The target was 3-oxoacyl-ACP synthase from Reichenbachiella.

Target sequence: MSQQVCHIKWNADGLIVDGQQADLLPHEGGLKELLAAYYKSLGLNYPKFHKMDNLSKLGVLGVAMLSAQYDLSAYADDAIAMHFQNASASLDTDWVHQQNINEGKAASPANFVYTLPNIVLGEIAIRNKWYGENLFVVADSFDLERWMKTNQVLFDQNKAEAVLGGWVEVLEEKFELELYFVVKQ

Starting minibinder: NPNERPAVNVEIYAEDGIRYFFAFLIPPDQEPTQERVEARARESRAELEVLGVRIRSVEAGLISIER

Modelled complex:
Amino acid sequence: MSQQVCHIKWNADGLIVDGQQADLLPHEGGLKELLAAYYKSLGLNYPKFHKMDNLSKLGVLGVAMLSAQYDLSAYADDAIAMHFQNASASLDTDWVHQQNINEGKAASPANFVYTLPNIVLGEIAIRNKWYGENLFVVADSFDLERWMKTNQVLFDQNKAEAVLGGWVEVLEEKFELELYFVVKQ
Amino acid sequence: NPNERPAVNVEIYAEDGIRYFFAFLIPPDQEPTQERVEARARESRAELEVLGVRIRSVEAGLISIER
């Protein structure tokens, strides 16, 4: 019942936007530096980005890439639901938080907030001024058919006109992003 | 605090081990009340029940996201 309008696949091996392979940006260093390079390349004006954890950075960048392809501003502020998933939850951020505790340091208030995997959705919502439904699912793997069936409940209940989401994963300097934008028919 | 955006966080744990996390920004003209938390928790639970999810537990509360 829904129509896929956009698909983005991004990891260390490649970036594919609607079936077209894009060149990967050069960067020096690890994942943090890679994400910063894309922030600059995409021209984001969101200074808080640099304070976010890697999972949130990845999600924000993925949505920014999608927004460059399709005009999301045509939707009312509650019409786009977000539905993201991963397997690791916020484990990458949890590791940093646990290391601080193990070293006898006070927990960082900012880092503690990012121990919830759905904070990435909050960051995206704040940046885009969206007040629609959002959901983060922690499951062992991504199942597109199951993802579509969950979205259909939102459409049937008139809680959304479109869904943005998919798979967003960060762990140990590795990352994986697979985003879809689907519209209610 | 004008630099913080309040949100309702709902965490739902299913019998099969899948975990569902919802975050609902509270618009600037609305109060971050316990009633809003409870309403969102009920709505999120109902949504998953339509999907046939067998729910083990629900946890909900307020969180803040710095902007």

All structures and binding changes described here were predicted by computation, and none was measured.

The first variant carried p.Glu47Phe, in the binder's helix, and was predicted to recognize the target better than the starting design. Glu47 had sat near the like charge of target Glu133, whereas Phe47 lay against Thr150, Val153 and Leu154 on a target helix. Covering this largely nonpolar patch was a plausible source of the gain. The variant became the working design.

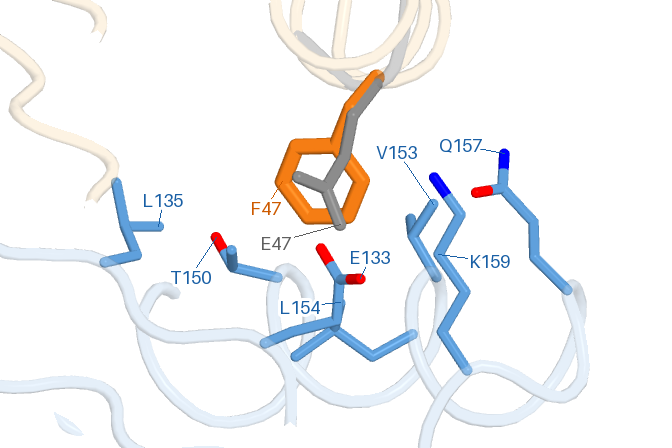
Binder p.Glu47Phe with target Glu133, Thr150, Val153 and Leu154, showing the old side chain in gray, the new one in orange and target residues in blue. Only one of the repeated predictions is pictured each time, with dashes for its possible hydrogen bonds; the text goes by what most predictions agree on, which may be fewer bonds.

With p.Glu11Trp and p.Phe21Leu, the modelled complex was about as tight as that of the working design. On the binder's first strand, Glu11 had only grazed target Leu116, while tryptophan covered both Leu116 and Pro117. On the second strand, Leu21 kept the backbone hydrogen bond to target Phe136 and the packing against Pro117 and Asn118, but traded side-chain contact with Val138 for Phe136. The added aromatic surface brought no net benefit, and neither mutation was kept.

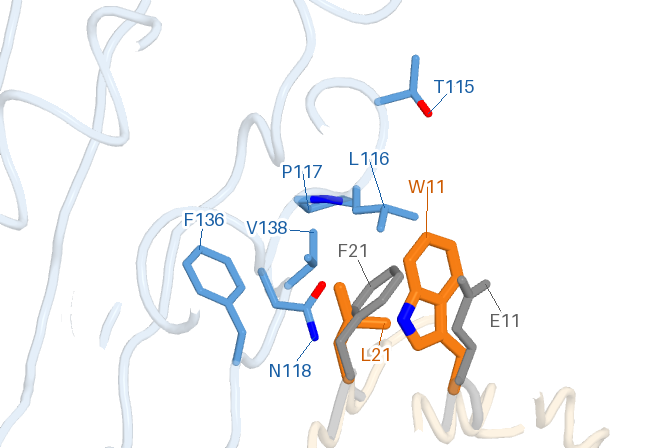
Binder p.Glu11Trp and p.Phe21Leu with target Leu116, Pro117, Asn118, Phe136 and Val138.

According to the prediction, the variant combining p.Phe21Met, p.Pro27Val and p.Phe47Ser bound far worse than the working design. Binder Met21 made the same contacts as leucine had, and Val27, in a loop, still touched target Tyr131. Binder Ser47 left target Thr150, Val153 and Leu154 and hydrogen-bonded to Gln157 and Lys159 instead. The lost packing was a reasonable suspect, although no mutation was tested alone. All three were dropped.

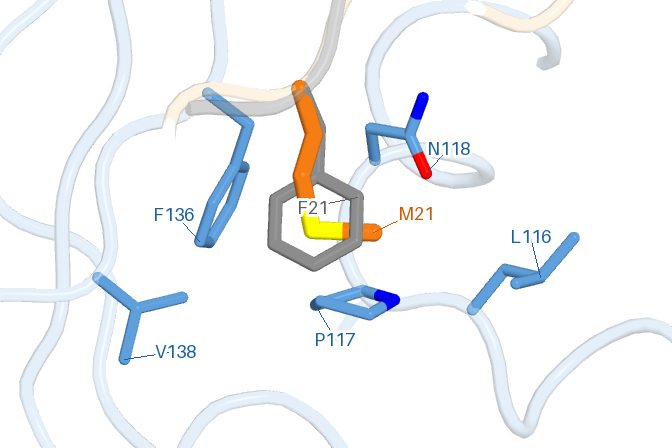
Binder p.Phe21Met with target Pro117, Asn118, Phe136 and Val138.

When p.Leu25Phe and p.Phe47Asn were made together, predicted recognition was essentially unaltered. Phe25, on the binder's second strand, held on to target Ala125 and Tyr131 but lost Ile126. Binder Asn47 still leaned on target Val153 and added a hydrogen bond to Gln157. Among other shifts, binder Arg5 replaced Pro27 against target Tyr131. Position 47 apparently did not need an aromatic ring, at least in this pairing. The working design stood.

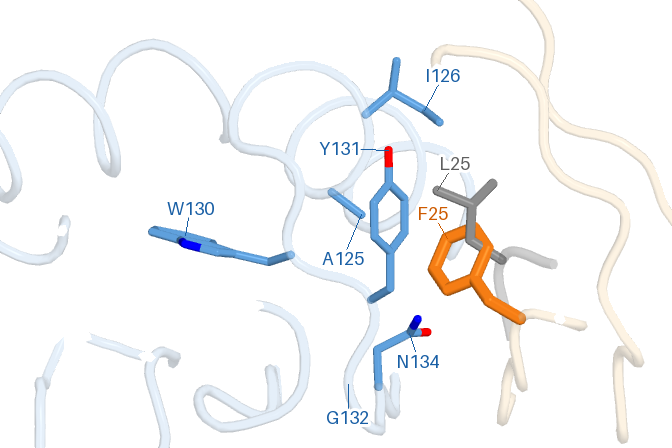
Binder p.Leu25Phe with target Ala125, Ile126 and Tyr131.

The p.Ser64Leu variant was computed to bind about as tightly as the working design. At this position on the binder's third strand, serine and leucine alike only brushed target Val113, so the larger hydrophobic side chain probably had little to bury itself against. It was not carried forward.

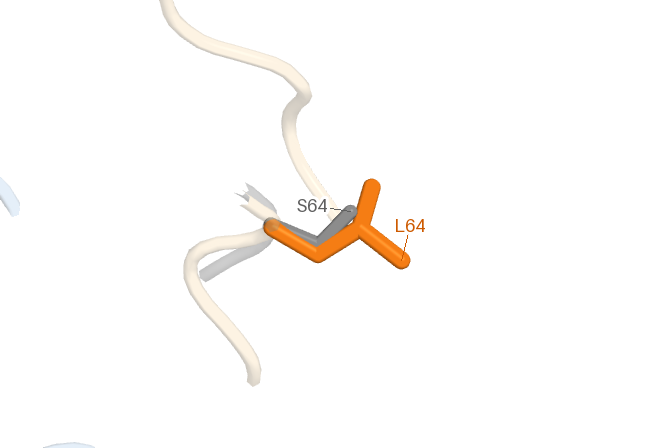
Binder p.Ser64Leu, with no target residue close enough to be drawn.

In the prediction, the p.Ile18Tyr variant bound much like the working design. Ile18, on the binder's second strand, had rested on target Ala139. Tyrosine kept that contact, reached target Val137 and Arg146, and hydrogen-bonded to Asp140. The contacts did not explain why this broader footprint gave no gain, and isoleucine stayed.

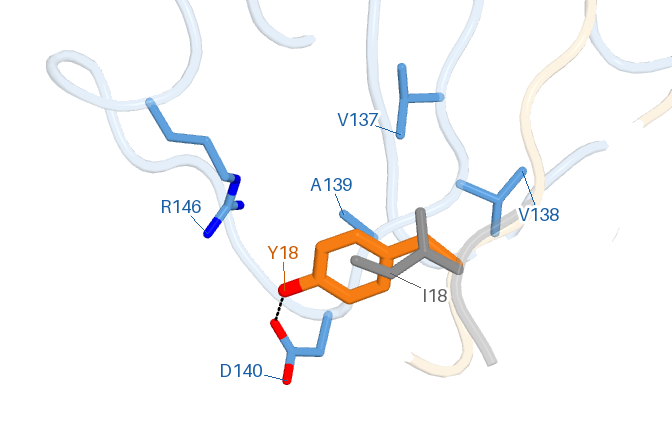
Binder p.Ile18Tyr with target Val137, Ala139, Asp140 and Arg146.

With p.Tyr20Gln, p.Phe21Trp and p.Phe22Arg in the second strand, predicted recognition deteriorated sharply. Binder Gln20 kept target Val137 but lost Leu135, and binder Ile18 came away from target Ala139. Binder Trp21 preserved the contacts of phenylalanine, while Arg22 still touched target Leu135 and formed a salt bridge with Glu133. Stripping the aromatic rings from around target Leu135 may have cost more than an ion pair could repay, though the bulk of tryptophan could also have mattered. The set was discarded.

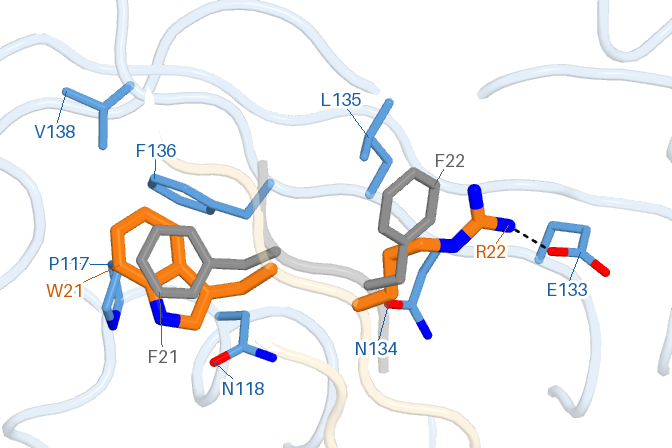
Binder p.Phe21Trp and p.Phe22Arg with target Pro117, Glu133, Leu135 and Phe136.

The complex formed by the p.Phe24His and p.Pro27Arg variant was predicted to be tighter than that of the working design. His24, on the binder's second strand, lay against target Glu133 as phenylalanine had. In the binder's loop, Arg27 retained contact with target Tyr131 and added salt bridges to Asp77 and Asp78. A positive charge suited that acidic loop, and a polar ring may have been a better neighbor for glutamate, but the contributions were not separated. Both mutations entered the working design.

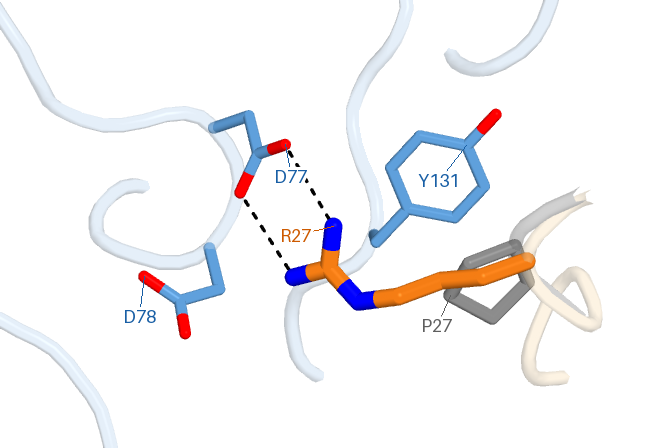
Binder p.Pro27Arg with target Asp77, Asp78 and Tyr131.

According to the model, the variant with p.Phe21Asp, p.Phe22Ala and p.Ala23Ser bound worse than the working design. Binder Asp21 kept its backbone pairing with target Phe136 but lost Pro117 and Val138, and binder Ala22 no longer reached target Leu135. Both Ser23 and the backbone of Ala22 hydrogen-bonded to target Asn118. These polar contacts seemed a poor substitute for nonpolar packing at the center of the binder's second strand, and none of the mutations was retained.

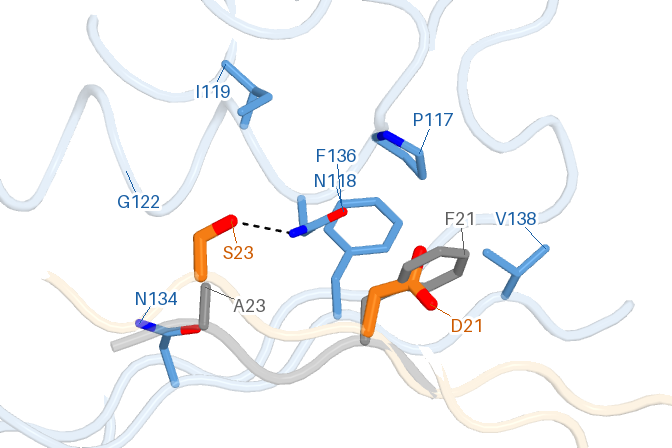
Binder p.Phe21Asp and p.Ala23Ser with target Pro117, Asn118, Asn134, Phe136 and Val138.

Once p.Arg19Leu, p.Ile26Tyr and p.Arg27Tyr were introduced, computed recognition fell steeply. Leu19, on the binder's second strand, maintained both packing and backbone pairing with target Val138. In the binder's loop, Ile26 had skimmed target Tyr131, and Tyr26 found no stable partner. Binder Tyr27 stayed on Tyr131 but exchanged the salt bridges for a hydrogen bond to the backbone of target Trp130. Contacts also shifted at binder positions 5, 6, 9, 24 and 25, suggesting a disturbance wider than the lost charge pairs. The working design was unchanged.

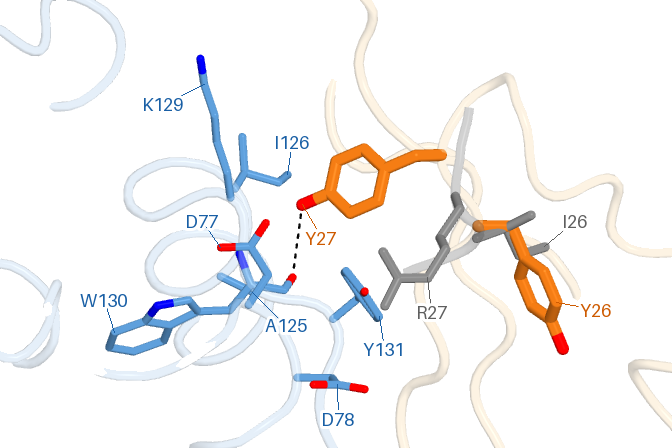
Binder p.Ile26Tyr and p.Arg27Tyr with target Asp77, Asp78, Trp130 and Tyr131.

The p.Phe21Ile and p.Ala23Gln variant formed a complex predicted to be about as tight as that of the working design. Binder Ile21 lost target Val138 while keeping Pro117 and Asn118. Binder Gln23 preserved the backbone bonds to target Asn134 and added a hydrogen bond to the backbone of Gly122. The two effects may have been small or may have cancelled, and neither mutation was adopted.

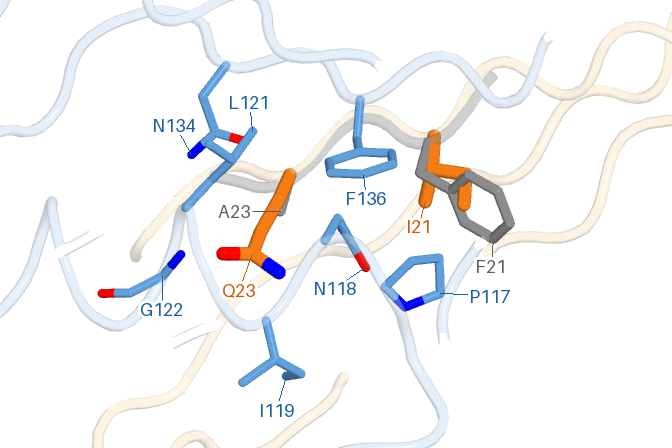
Binder p.Phe21Ile and p.Ala23Gln with target Pro117, Asn118, Gly122 and Asn134.

By the prediction, the variant carrying p.Arg5Gln, p.Asn9Val and p.Ala23Leu bound better than the working design. On the binder's first strand, Gln5 touched target Ile126 as arginine had, and Val9 gave up a hydrogen bond to target Asn118, which bonded to the backbone of binder Phe22 instead. Binder Leu23 kept its pairing with target Asn134 and settled against Asn118 and Gly122. Leucine plausibly filled space that alanine had left open over this helical glycine, although the gain could only be assigned to the set. All three joined the working design.

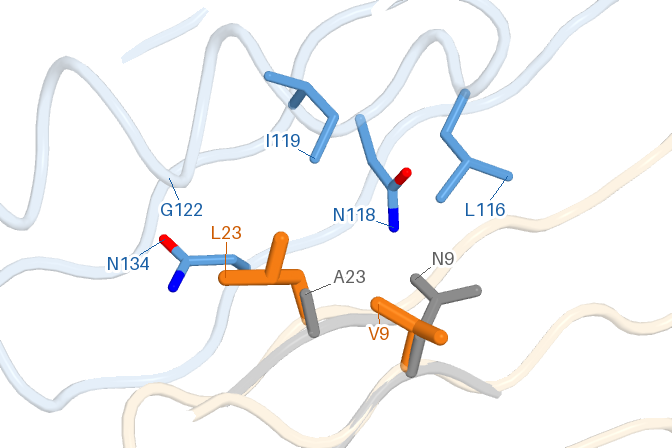
Binder p.Asn9Val and p.Ala23Leu with target Asn118, Gly122 and Asn134.

With p.Phe21Leu alone, predicted recognition continued much as before. Binder Leu21 retained target Pro117, Asn118 and the backbone bond to Phe136, but not Val138, and binder Ile18 lost target Ala139. A medium-sized aliphatic side chain therefore appeared sufficient here. The working design kept phenylalanine.

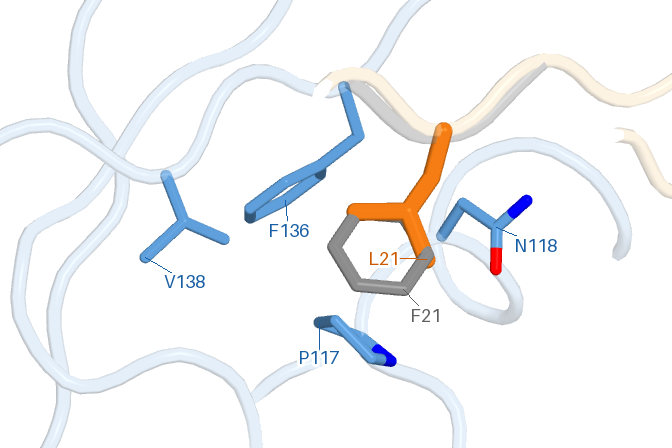
Binder p.Phe21Leu with target Pro117, Asn118, Phe136 and Val138.

The p.Phe47Asp variant was modelled as binding about as tightly as the working design. Binder Asp47 lost target Thr150 and Leu154 and sat near the like charge of Glu133, yet it still touched Val153 and formed a salt bridge with Lys159. Negative charge alone thus seemed unlikely to explain the poorer showing of the original glutamate. Contact with target Val153 fitted the series better, since phenylalanine, asparagine and aspartate made it while glutamate and serine did not. Phe47 remained in place.

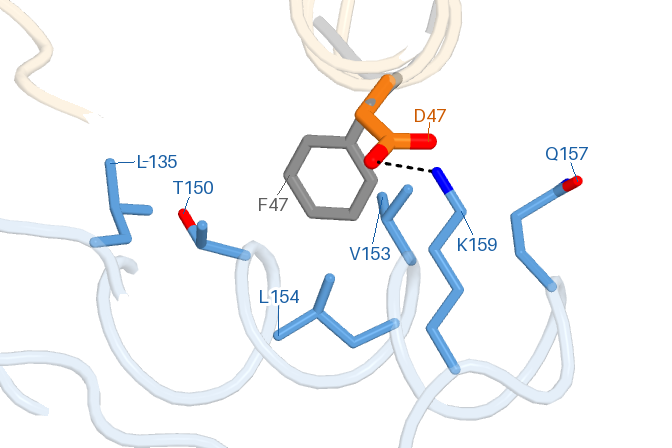
Binder p.Phe47Asp with target Thr150, Val153, Leu154 and Lys159.

According to the prediction, the p.Phe21Ile and p.Arg27His variant bound about as well as the working design. Binder Ile21 again lost target Val138, and binder His27 stayed against target Tyr131 without the salt bridges to Asp77 and Asp78. Binder Leu23 moved from target Asn118 and Gly122 to Leu121. Neither the salt bridges nor the exact seating of Leu23 appeared essential in this background. The mutations were not kept.

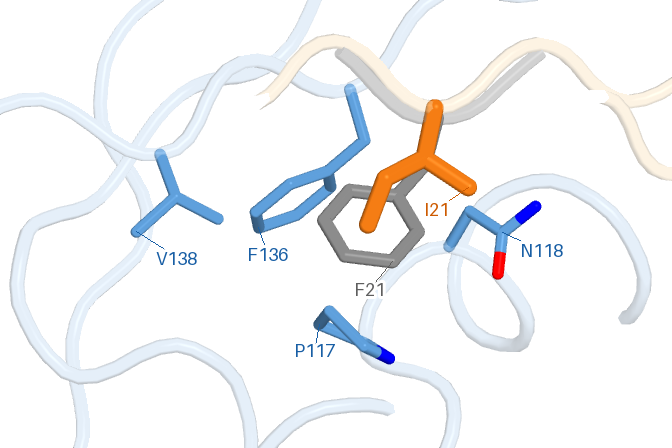
Binder p.Phe21Ile with target Pro117, Asn118, Phe136 and Val138.

The best design overall carried p.Arg5Gln, p.Asn9Val, p.Ala23Leu, p.Phe24His, p.Pro27Arg and p.Glu47Phe. It was predicted to bind far better than the starting design, with a confidently modelled interface.

Its sequence was: NPNEQPAVVVEIYAEDGIRYFFLHLIRPDQEPTQERVEARARESRAFLEVLGVRIRSVEAGLISIER

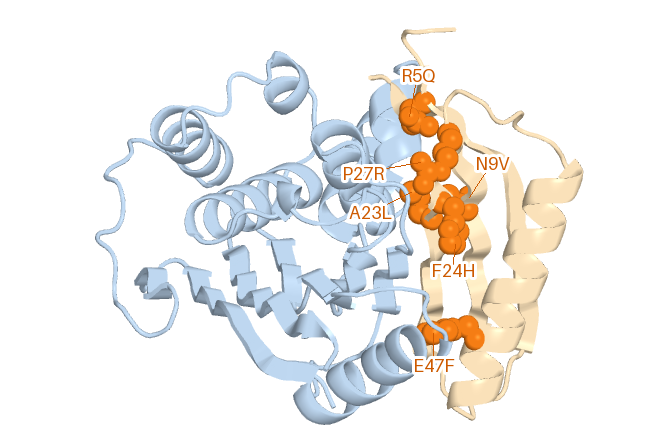
The whole final complex, with the target in pale blue, the binder in pale orange and the side chains that differ from the start as orange spheres.

The predictions favored a binder whose second strand paired with a target strand, through backbone hydrogen bonds from positions 19, 21 and 23 to target Val138, Phe136 and Asn134, with mostly hydrophobic side chains around that seam. Binder Tyr20 and Phe22 covered target Leu135. Position 21 accepted phenylalanine, leucine or, in combinations, isoleucine against target Pro117 and Asn118. Leucine at 23 was favored together with Gln5 and Val9.

Beyond the strand, the predictions favored a side chain at binder position 47 that reached target Val153. Phenylalanine gave the only gain traced to a single mutation, though polar residues that touched the valine and found a partner in target Gln157 or Lys159 could match it. Binder Arg27, beside target Tyr131 and the acidic loop, was favored along with His24, and histidine at 27 was also tolerated.

The changes to avoid, all inferred from combined mutations, were replacing the aromatic run at binder positions 20 to 22 with sets rich in small or polar residues, shrinking position 47 to serine, and placing tyrosines at 26 and 27 alongside Leu19. Larger side chains at 11, 18 and 64 brought no predicted benefit, and a new hydrogen bond or salt bridge was not in itself a sign of tighter predicted binding.